Biochemist: The target is a cell wall protein from Fusarium: MYFTKLALLVAALAASTISAAPSPKKTEDDFDEIVSLSTDVQRVIDSMPVRGYDASTVHDLFAATVDLVNGISDINKANADVQVEDFDDQEKKDTCTSVHRTRYTQGSLIKQVGDQAERISQFPLSPEIGKLLSVYDREMPKFLDEVNSRLDDCSDANKQYLEENIKTAKAQYDAITPKA

The starting minibinder is: KKKKKKKRKIIKILRSILKEMMDIAFEMLEEVQKNGGGDGNKEEERQILRRIRAVMNLIIRLIDED

Folding the sequences together gives this model.
């Protein structure tokens, strides 16, 4: 029974790190949620050449990106309401790896979202994705920087990669936004 | 704290409703574009596009304001 084995593992962690046991699991779940939502955005991008570039394309890209940004925003709000719990040394190392990997995979994903701007520029609703990227620009670094602030000596590897790719993607959608 | 959690619940419900409205409006747009093919449906298409943009911006605002 999966629950029995999981309960024993959680109990052992709670016994050794009394106030910190739920925090490492929550943080791991947050990264997994971001991966899941990011996979949905990637699937839309991967399908775009096959389906063409029309109303359905912009809808699917916007909807999947909304789900990702909503998920990150909800994570940040849930984490803001709880007391910060300490990681142990092994958890700090594992979480540092997750931060580095996520900055890179998110940077790559957002670069791809940005690269679609010119291709969908003829559809009049495509600039609205740029507005959504402005919320992403706030929320994604907020999550990653908050988690990173609880780690000792975790370098800012890939932080600049993510930040520059967000900036570029926002500029790509700004360039297709009609002036009055 | 309890009031804040209730507000977040309401906002999540509103986001879900707005996404459903957006999905329906895009389906309507696709029907107008498929069926209309010509100039006769351009005003209807423009009206639907304006409504979709408004809903998209409301969704973004709800994420931004929470």
């Amino acid at each position: 029974m999966y629950f029995t084995k999981l309960a024993l593992l959680v109990a052992a962690l709670a016994a050794s790190t009394i106030s910190a046991a739920p925090s490492p699991k929550k943080t791991e779940d947050d990264f997994d949620e971001i991966v899941s939502l990011s996979t949905d955005v990637q699937r839309v991008i991967d399908s775009m050449p096959v389906r063409g570039y029309d109303a359905s394309t912009v809808h699917d890209l916007f909807a999947a990106t909304v789900d990702l940004v909503n998920g990150i925003s909800d994570i940040n709000k849930a984490n803001a309401d709880v007391q910060v719990e300490d990681f142990d040394d092994q958890e700090k190392k594992d979480t540092c790896t997750s931060v580095h990997r996520t900055r890179y995979t998110q940077g790559s994903l957002i670069k791809q979202v940005g690269d679609q701007a010119e291709r969908i520029s003829q559809f009049p609703l495509s600039p609205e994705i740029g507005k959504l990227l402005s919320v992403y620009d706030r929320e994604m670094p907020k999550f990653l920087d908050e988690v990173n602030s609880r780690l000792d000596d975790c370098s800012d590897a890939n932080k600049q990669y993510l930040e520059e790719n967000i900036k570029t993607a926002k500029a790509q959608y700004d360039a297709i936004t009609p002036k009055a | 704290k309890k009031k804040k959690k209730k507000k977040r619940k309401i906002i999540k419900i509103l986001r879900s409703i707005l996404k459903e409205m957006m999905d329906i409006a895009f389906e309507m747009l696709e029907e107008v574009q498929k069926n209309g093919g010509g100039d006769g449906n351009k005003e209807e298409e423009r009206q639907i596009l304006r409504r979709i943009r408004a809903v998209m911006n409301l969704i973004i605002r709800l994420i931004d304001e929470d």

Structural biologist: All the structures and binding effects here are predicted by computation rather than measured.

Biochemist: What happens when the binder's Phe26 goes to Asn and Ile52 to Val?

Structural biologist: Predicted binding falls sharply, with no reliable placement on the target. Phe26, in the binder's first helix, lies against target Ala55, His59, Phe123 and Leu125; Ile52, in the second, also meets Leu125. Shrinking both probably uncovers this largely hydrophobic patch, though their effects can't be separated.

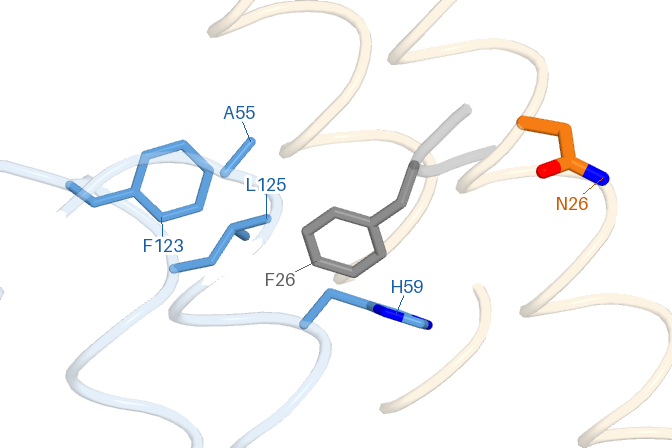
Phe26 to Asn is overlaid on the earlier pose near Ala55, His59, Phe123 and Leu125, with the old side chain gray, the new one orange and target residues blue. Here and below, any dashes link polar atoms that lie close in one sampled model; a bond that most other predictions lack is treated as absent in the text.

Biochemist: And Ile52 to Trp in the starting design?

Structural biologist: That is predicted to impair binding severely, leaving no credible complex. The bulky indole may not fit where isoleucine meets target Leu125.

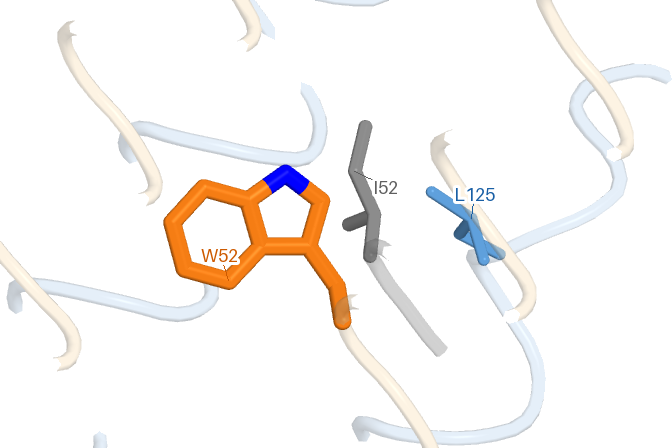
Ile52 to Trp is overlaid on the earlier pose beside target Leu125.

Biochemist: What about Phe26 to Tyr with Asp66 to Thr?

Structural biologist: Computed binding goes far down, and the pose becomes uncertain. Tyrosine adds a hydroxyl at the hydrophobic patch, while threonine removes an acidic side chain from the binder's tail, beside target Lys77. Either could be costly.

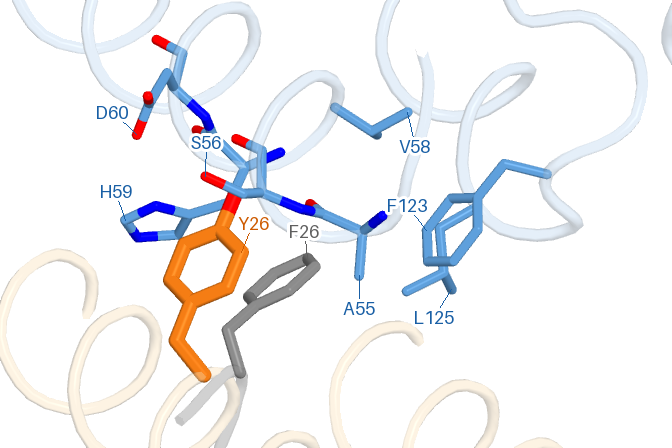
Phe26 to Tyr is overlaid on the earlier pose near target Ala55, His59, Phe123 and Leu125.

Biochemist: How does Glu30 to Ile fare?

Structural biologist: Predicted binding is essentially unchanged. This first-helix position trades a hydrogen bond to the backbone of target Ser56 for packing against Ala55 and Ser56, perhaps an even exchange. The starting design remains the current lead.

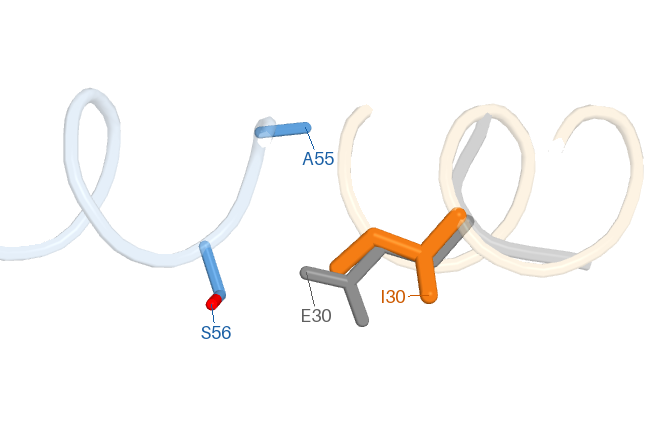
Ile replaces Glu30 beside target Ala55 and Ser56.

Biochemist: And Arg8 to Ser?

Structural biologist: Computed binding holds about level, so the mutation isn't kept. Arg8, early in the first helix, forms a salt bridge with target Asp81, whereas serine makes no lasting contact. That peripheral bridge apparently adds little.

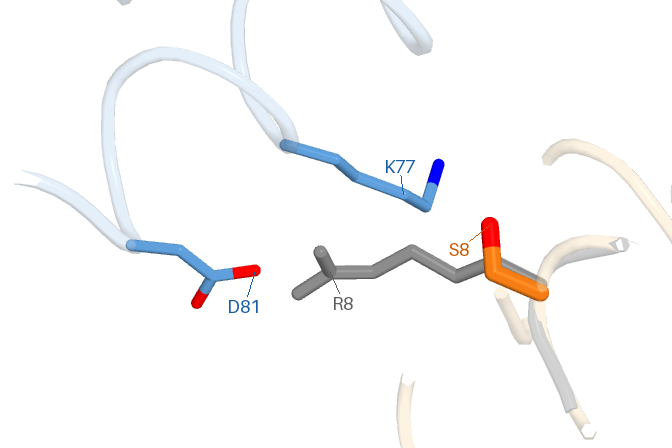
Ser replaces Arg8 near target Lys77 and Asp81.

Biochemist: Suppose Arg53 goes to Leu and Asn57 to Arg.

Structural biologist: Predicted binding is greatly reduced, and the mutant finds no dependable pose. From the second helix, Arg53 hydrogen-bonds to the backbone of target Pro124 and pairs with Glu128, which leucine's side chain cannot do. Asn57 hydrogen-bonds to target Glu128 and Lys131, and arginine there might repel the lysine.

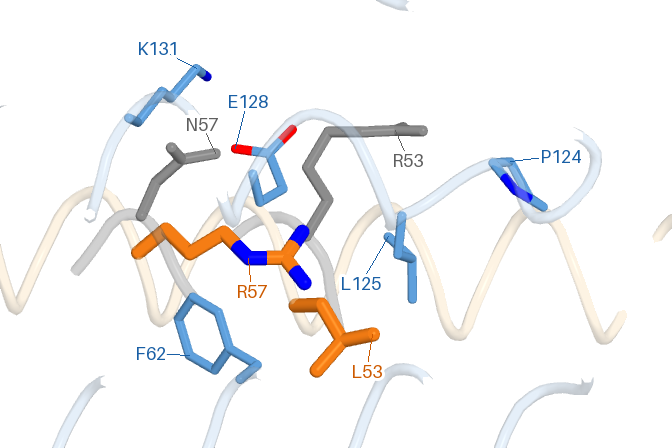
Arg53 to Leu and Asn57 to Arg are overlaid on the earlier pose near target Pro124, Glu128 and Lys131.

Biochemist: What does Met56 to Val do?

Structural biologist: It is predicted to improve binding, and this mutant becomes the current lead. Met56, midway along the second helix, touches target Phe62, Leu125 and Glu128; valine keeps Phe62 and Glu128. The binder's Lys12 gains packing with target Asp74, and Lys19 with Ala63 and Asp67, while Phe26 leaves Ala55 and Phe123. A compact hydrophobic side chain may let the helices settle more favorably.

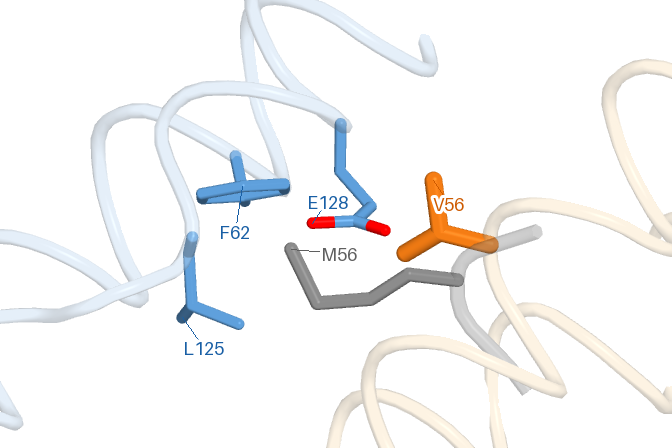
Val replaces Met56 near target Phe62, Leu125 and Glu128.

Biochemist: On that background, what about Phe26 to Tyr with Arg53 to Lys?

Structural biologist: Computed binding drops steeply, with no trustworthy complex. Phe26 now sits among target Val58, His59, Phe62 and Leu125, where a hydroxyl may be unwelcome. Lysine keeps the charge but might not reproduce Arg53's hydrogen bond to the target's Pro124 backbone. Both Tyr26 mutants carry another mutation, so tyrosine is only a suspect.

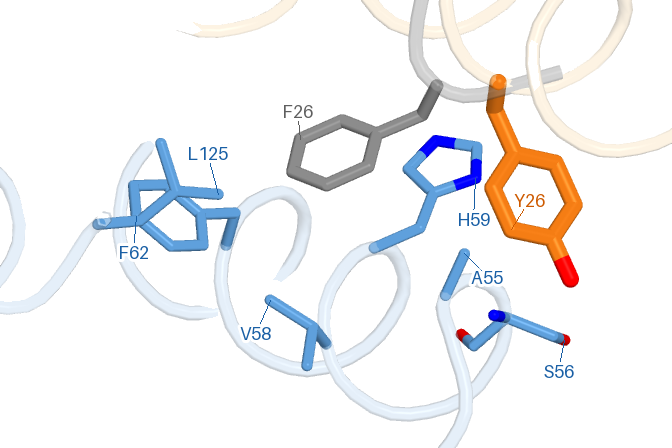
Phe26 to Tyr is overlaid on the earlier pose near target Val58, His59, Phe62 and Leu125.

Biochemist: And Arg50 to Lys with Ile60 to Val?

Structural biologist: Predicted binding is improved, and both mutations join Val56 in the current lead. Neither residue at position 50 holds a steady target contact. Further along the second helix, Ile60 touches target Lys131, Leu132 and Val135, but valine only Val135. The binder's Met22 gains packing with target Val66, and Asn57 with Lys131. Trimming position 60 may allow a closer fit, though neither mutation is tested alone.

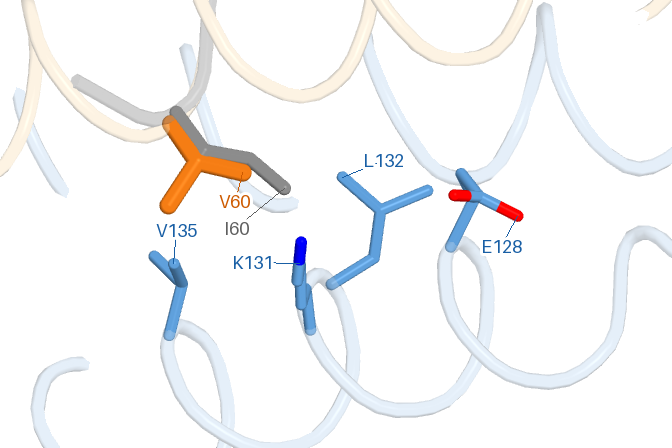
Val replaces Ile60 near target Lys131, Leu132 and Val135.

Biochemist: What comes of Leu49 to Ile?

Structural biologist: Computed binding goes down substantially. Leu49, in the second helix, rests on target Pro124 and Leu125, but isoleucine reaches only Pro124, and several first-helix contacts disappear. Branching nearer the backbone seems to be a poor shape here.

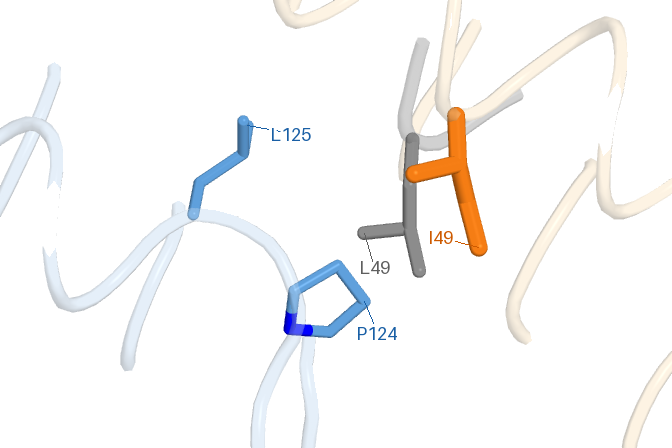
Ile replaces Leu49 beside target Pro124 and Leu125.

Biochemist: And Met22 to Val?

Structural biologist: The mutation is predicted to impair binding heavily, and no convincing pose emerges. Met22 extends from the first helix to target Phe62, Ala63 and Val66. Valine is probably too short to cover that nonpolar surface.

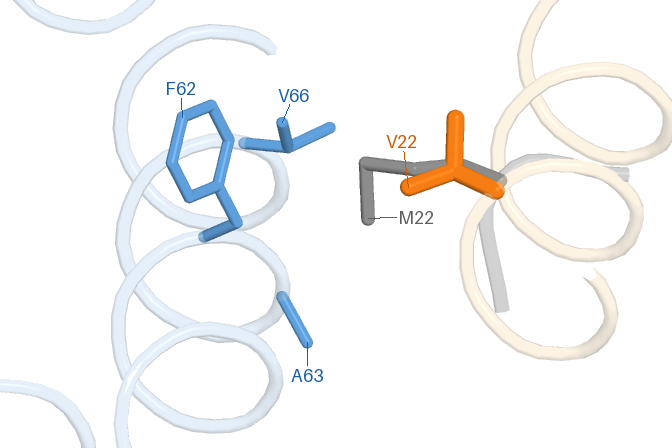
Met22 to Val is overlaid on the earlier pose near target Phe62, Ala63 and Val66.

Biochemist: How about Arg15 to Gln?

Structural biologist: Predicted binding is much reduced. From the first helix, Arg15 hydrogen-bonds to target Asn70 and forms a salt bridge with Asp74. Neutral glutamine only grazes Asn70, and the binder shifts, its Lys19 and Met22 leaving target Val66. Unlike Arg8, this arginine appears to be an anchor.

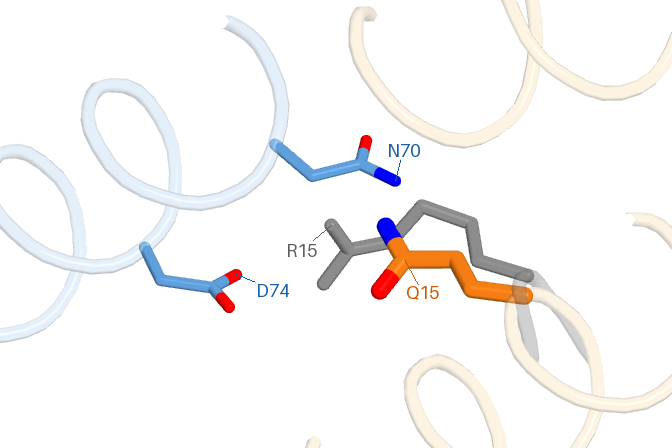
Gln replaces Arg15 near target Asn70 and Asp74.

Biochemist: What if Val56 goes to Asn?

Structural biologist: Computed binding falls a long way. In the current lead, valine touches target Phe62, Glu128 and Leu132. Asparagine adds a hydrogen bond to the Glu128 backbone but loses Leu132. That bond probably cannot repay the cost of placing an amide among hydrophobic residues.

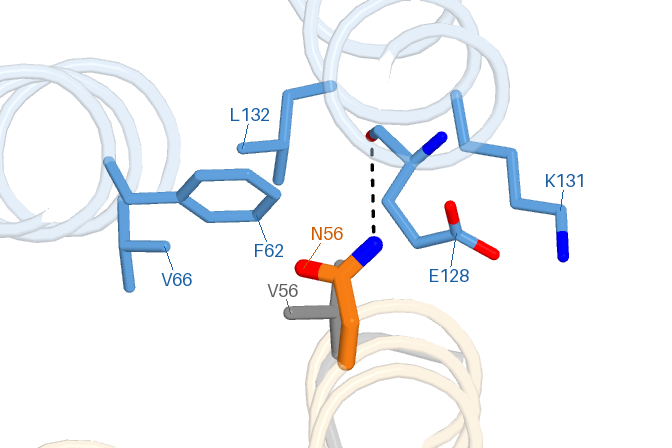
Asn replaces Val56 near target Phe62, Glu128 and Leu132.

Biochemist: And Ile59 to Thr?

Structural biologist: There is a large loss in predicted binding. Ile59, in the second helix, sits against target Val66, whereas threonine only brushes Val66 and Asn70. The binder's Lys19 also loses Val66, so the smaller, polar residue likely leaves it poorly covered.

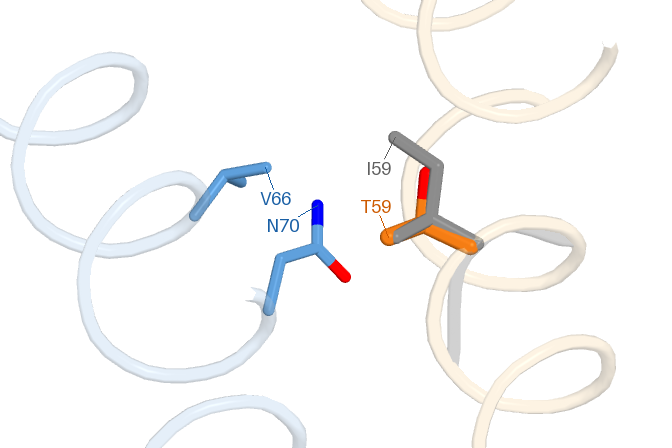
Thr replaces Ile59 near target Val66 and Asn70.

Biochemist: What about returning Val56 to Met?

Structural biologist: Predicted binding is strongly reduced. Methionine regains target Leu125 but gives up Leu132, and the binder's Phe26 loses target Val58. With Lys50 and Val60 present, the shorter side chain still appears to fit better.

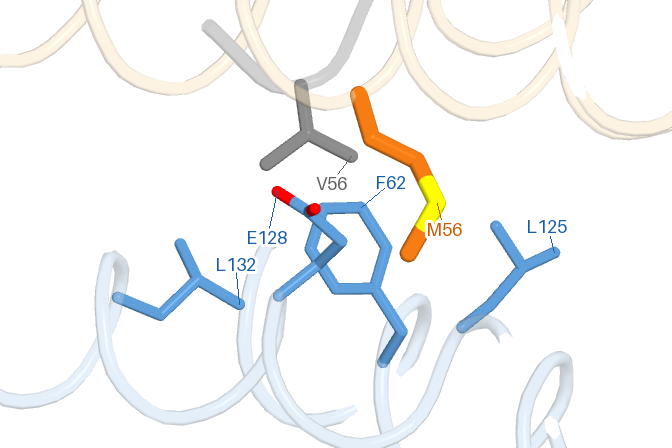
Met replaces Val56 near target Phe62, Leu125, Glu128 and Leu132.

Biochemist: And Asn57 to Arg with Asp64 to Ala?

Structural biologist: Together they are predicted to impair binding badly, leaving the pose unresolved. Arginine puts a positive charge where Asn57 hydrogen-bonds to target Lys131, and alanine cannot make Asp64's salt bridge with target Arg138. Both plausibly worsen the charge match along the second helix.

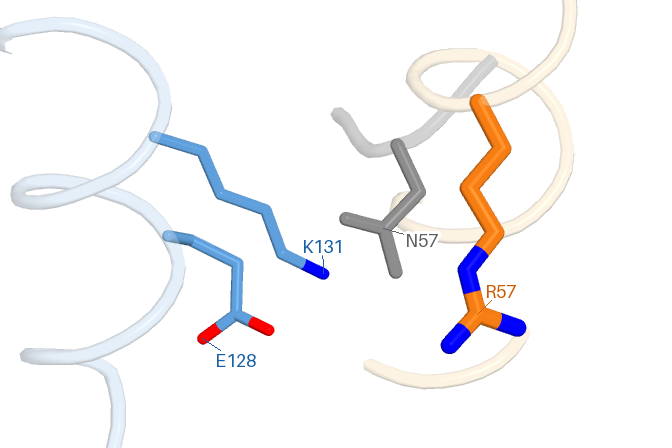
Asn57 to Arg is overlaid on the earlier pose near target Glu128 and Lys131.

Biochemist: What about Val56 to Met with Asn57 to Arg?

Structural biologist: Computed binding plunges, with no reliable placement. Valine's fit against target Leu132 and asparagine's bond to Lys131 are both at stake. Methionine alone is already costly but retains a pose, suggesting that arginine adds trouble, although it is never tested singly.

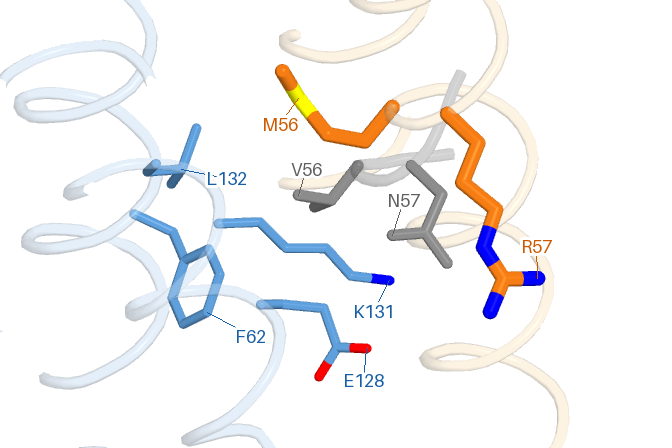
Val56 to Met and Asn57 to Arg are overlaid on the earlier pose near target Phe62, Glu128, Lys131 and Leu132.

Biochemist: And Glu27 to Phe?

Structural biologist: Predicted binding is far weaker, and no credible complex forms. Glu27, in the first helix, only skims target His59, so the contacts don't explain a loss this large.

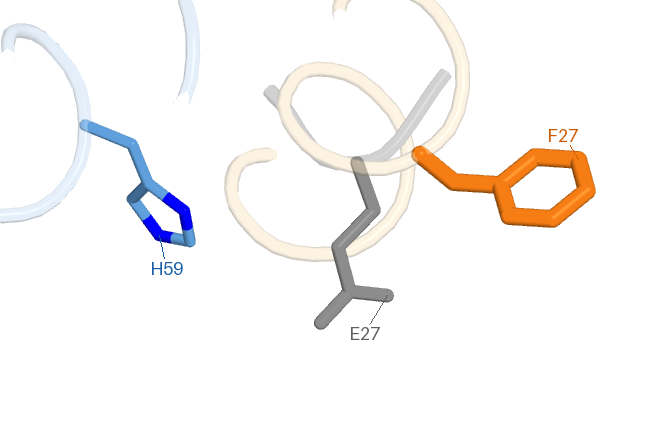
Glu27 to Phe is overlaid on the earlier pose beside target His59.

Biochemist: Which design comes out best overall?

Structural biologist: The one carrying Arg50 to Lys, Met56 to Val and Ile60 to Val, whose predicted binding is greatly improved over the start: KKKKKKKRKIIKILRSILKEMMDIAFEMLEEVQKNGGGDGNKEEERQILKRIRAVVNLIVRLIDED

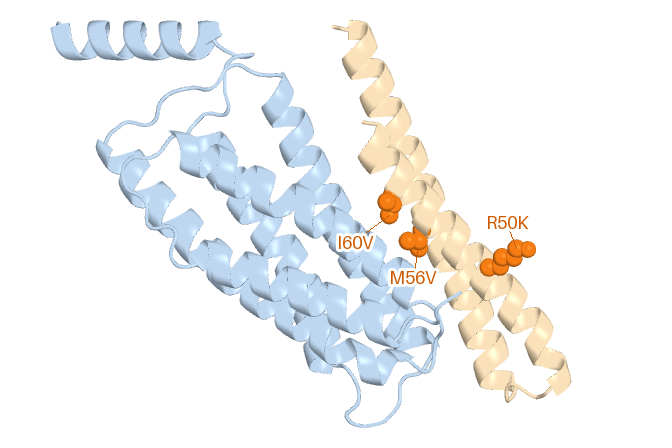
The final complex shows the target in pale blue, the binder in pale orange and the mutated side chains as orange spheres.

Biochemist: So what does this target want from a binder?

Structural biologist: The predictions favor two helices covering the hydrophobic surface around target Phe62, Val66, Leu125 and Leu132, with each side chain sized to its place. On the binder, that means long Met22, aromatic Phe26, aliphatic Leu49, Ile52 and Ile59, and compact Val56. Val60 may help too, though it arrives with Lys50.

Around that core, they favor Arg15 facing target Asn70 and Asp74. On evidence from paired mutations, they also favor keeping Arg53 by target Pro124 and Glu128, Asn57 by Lys131, and Asp64 by Arg138. Binder positions 8 and 30 each tolerate the substitution tried.

They argue against polar residues at binder positions 56 and 59, extra bulk at 27, 52 or 56, and swapping Met22 or Leu49 for side chains that branch near the backbone.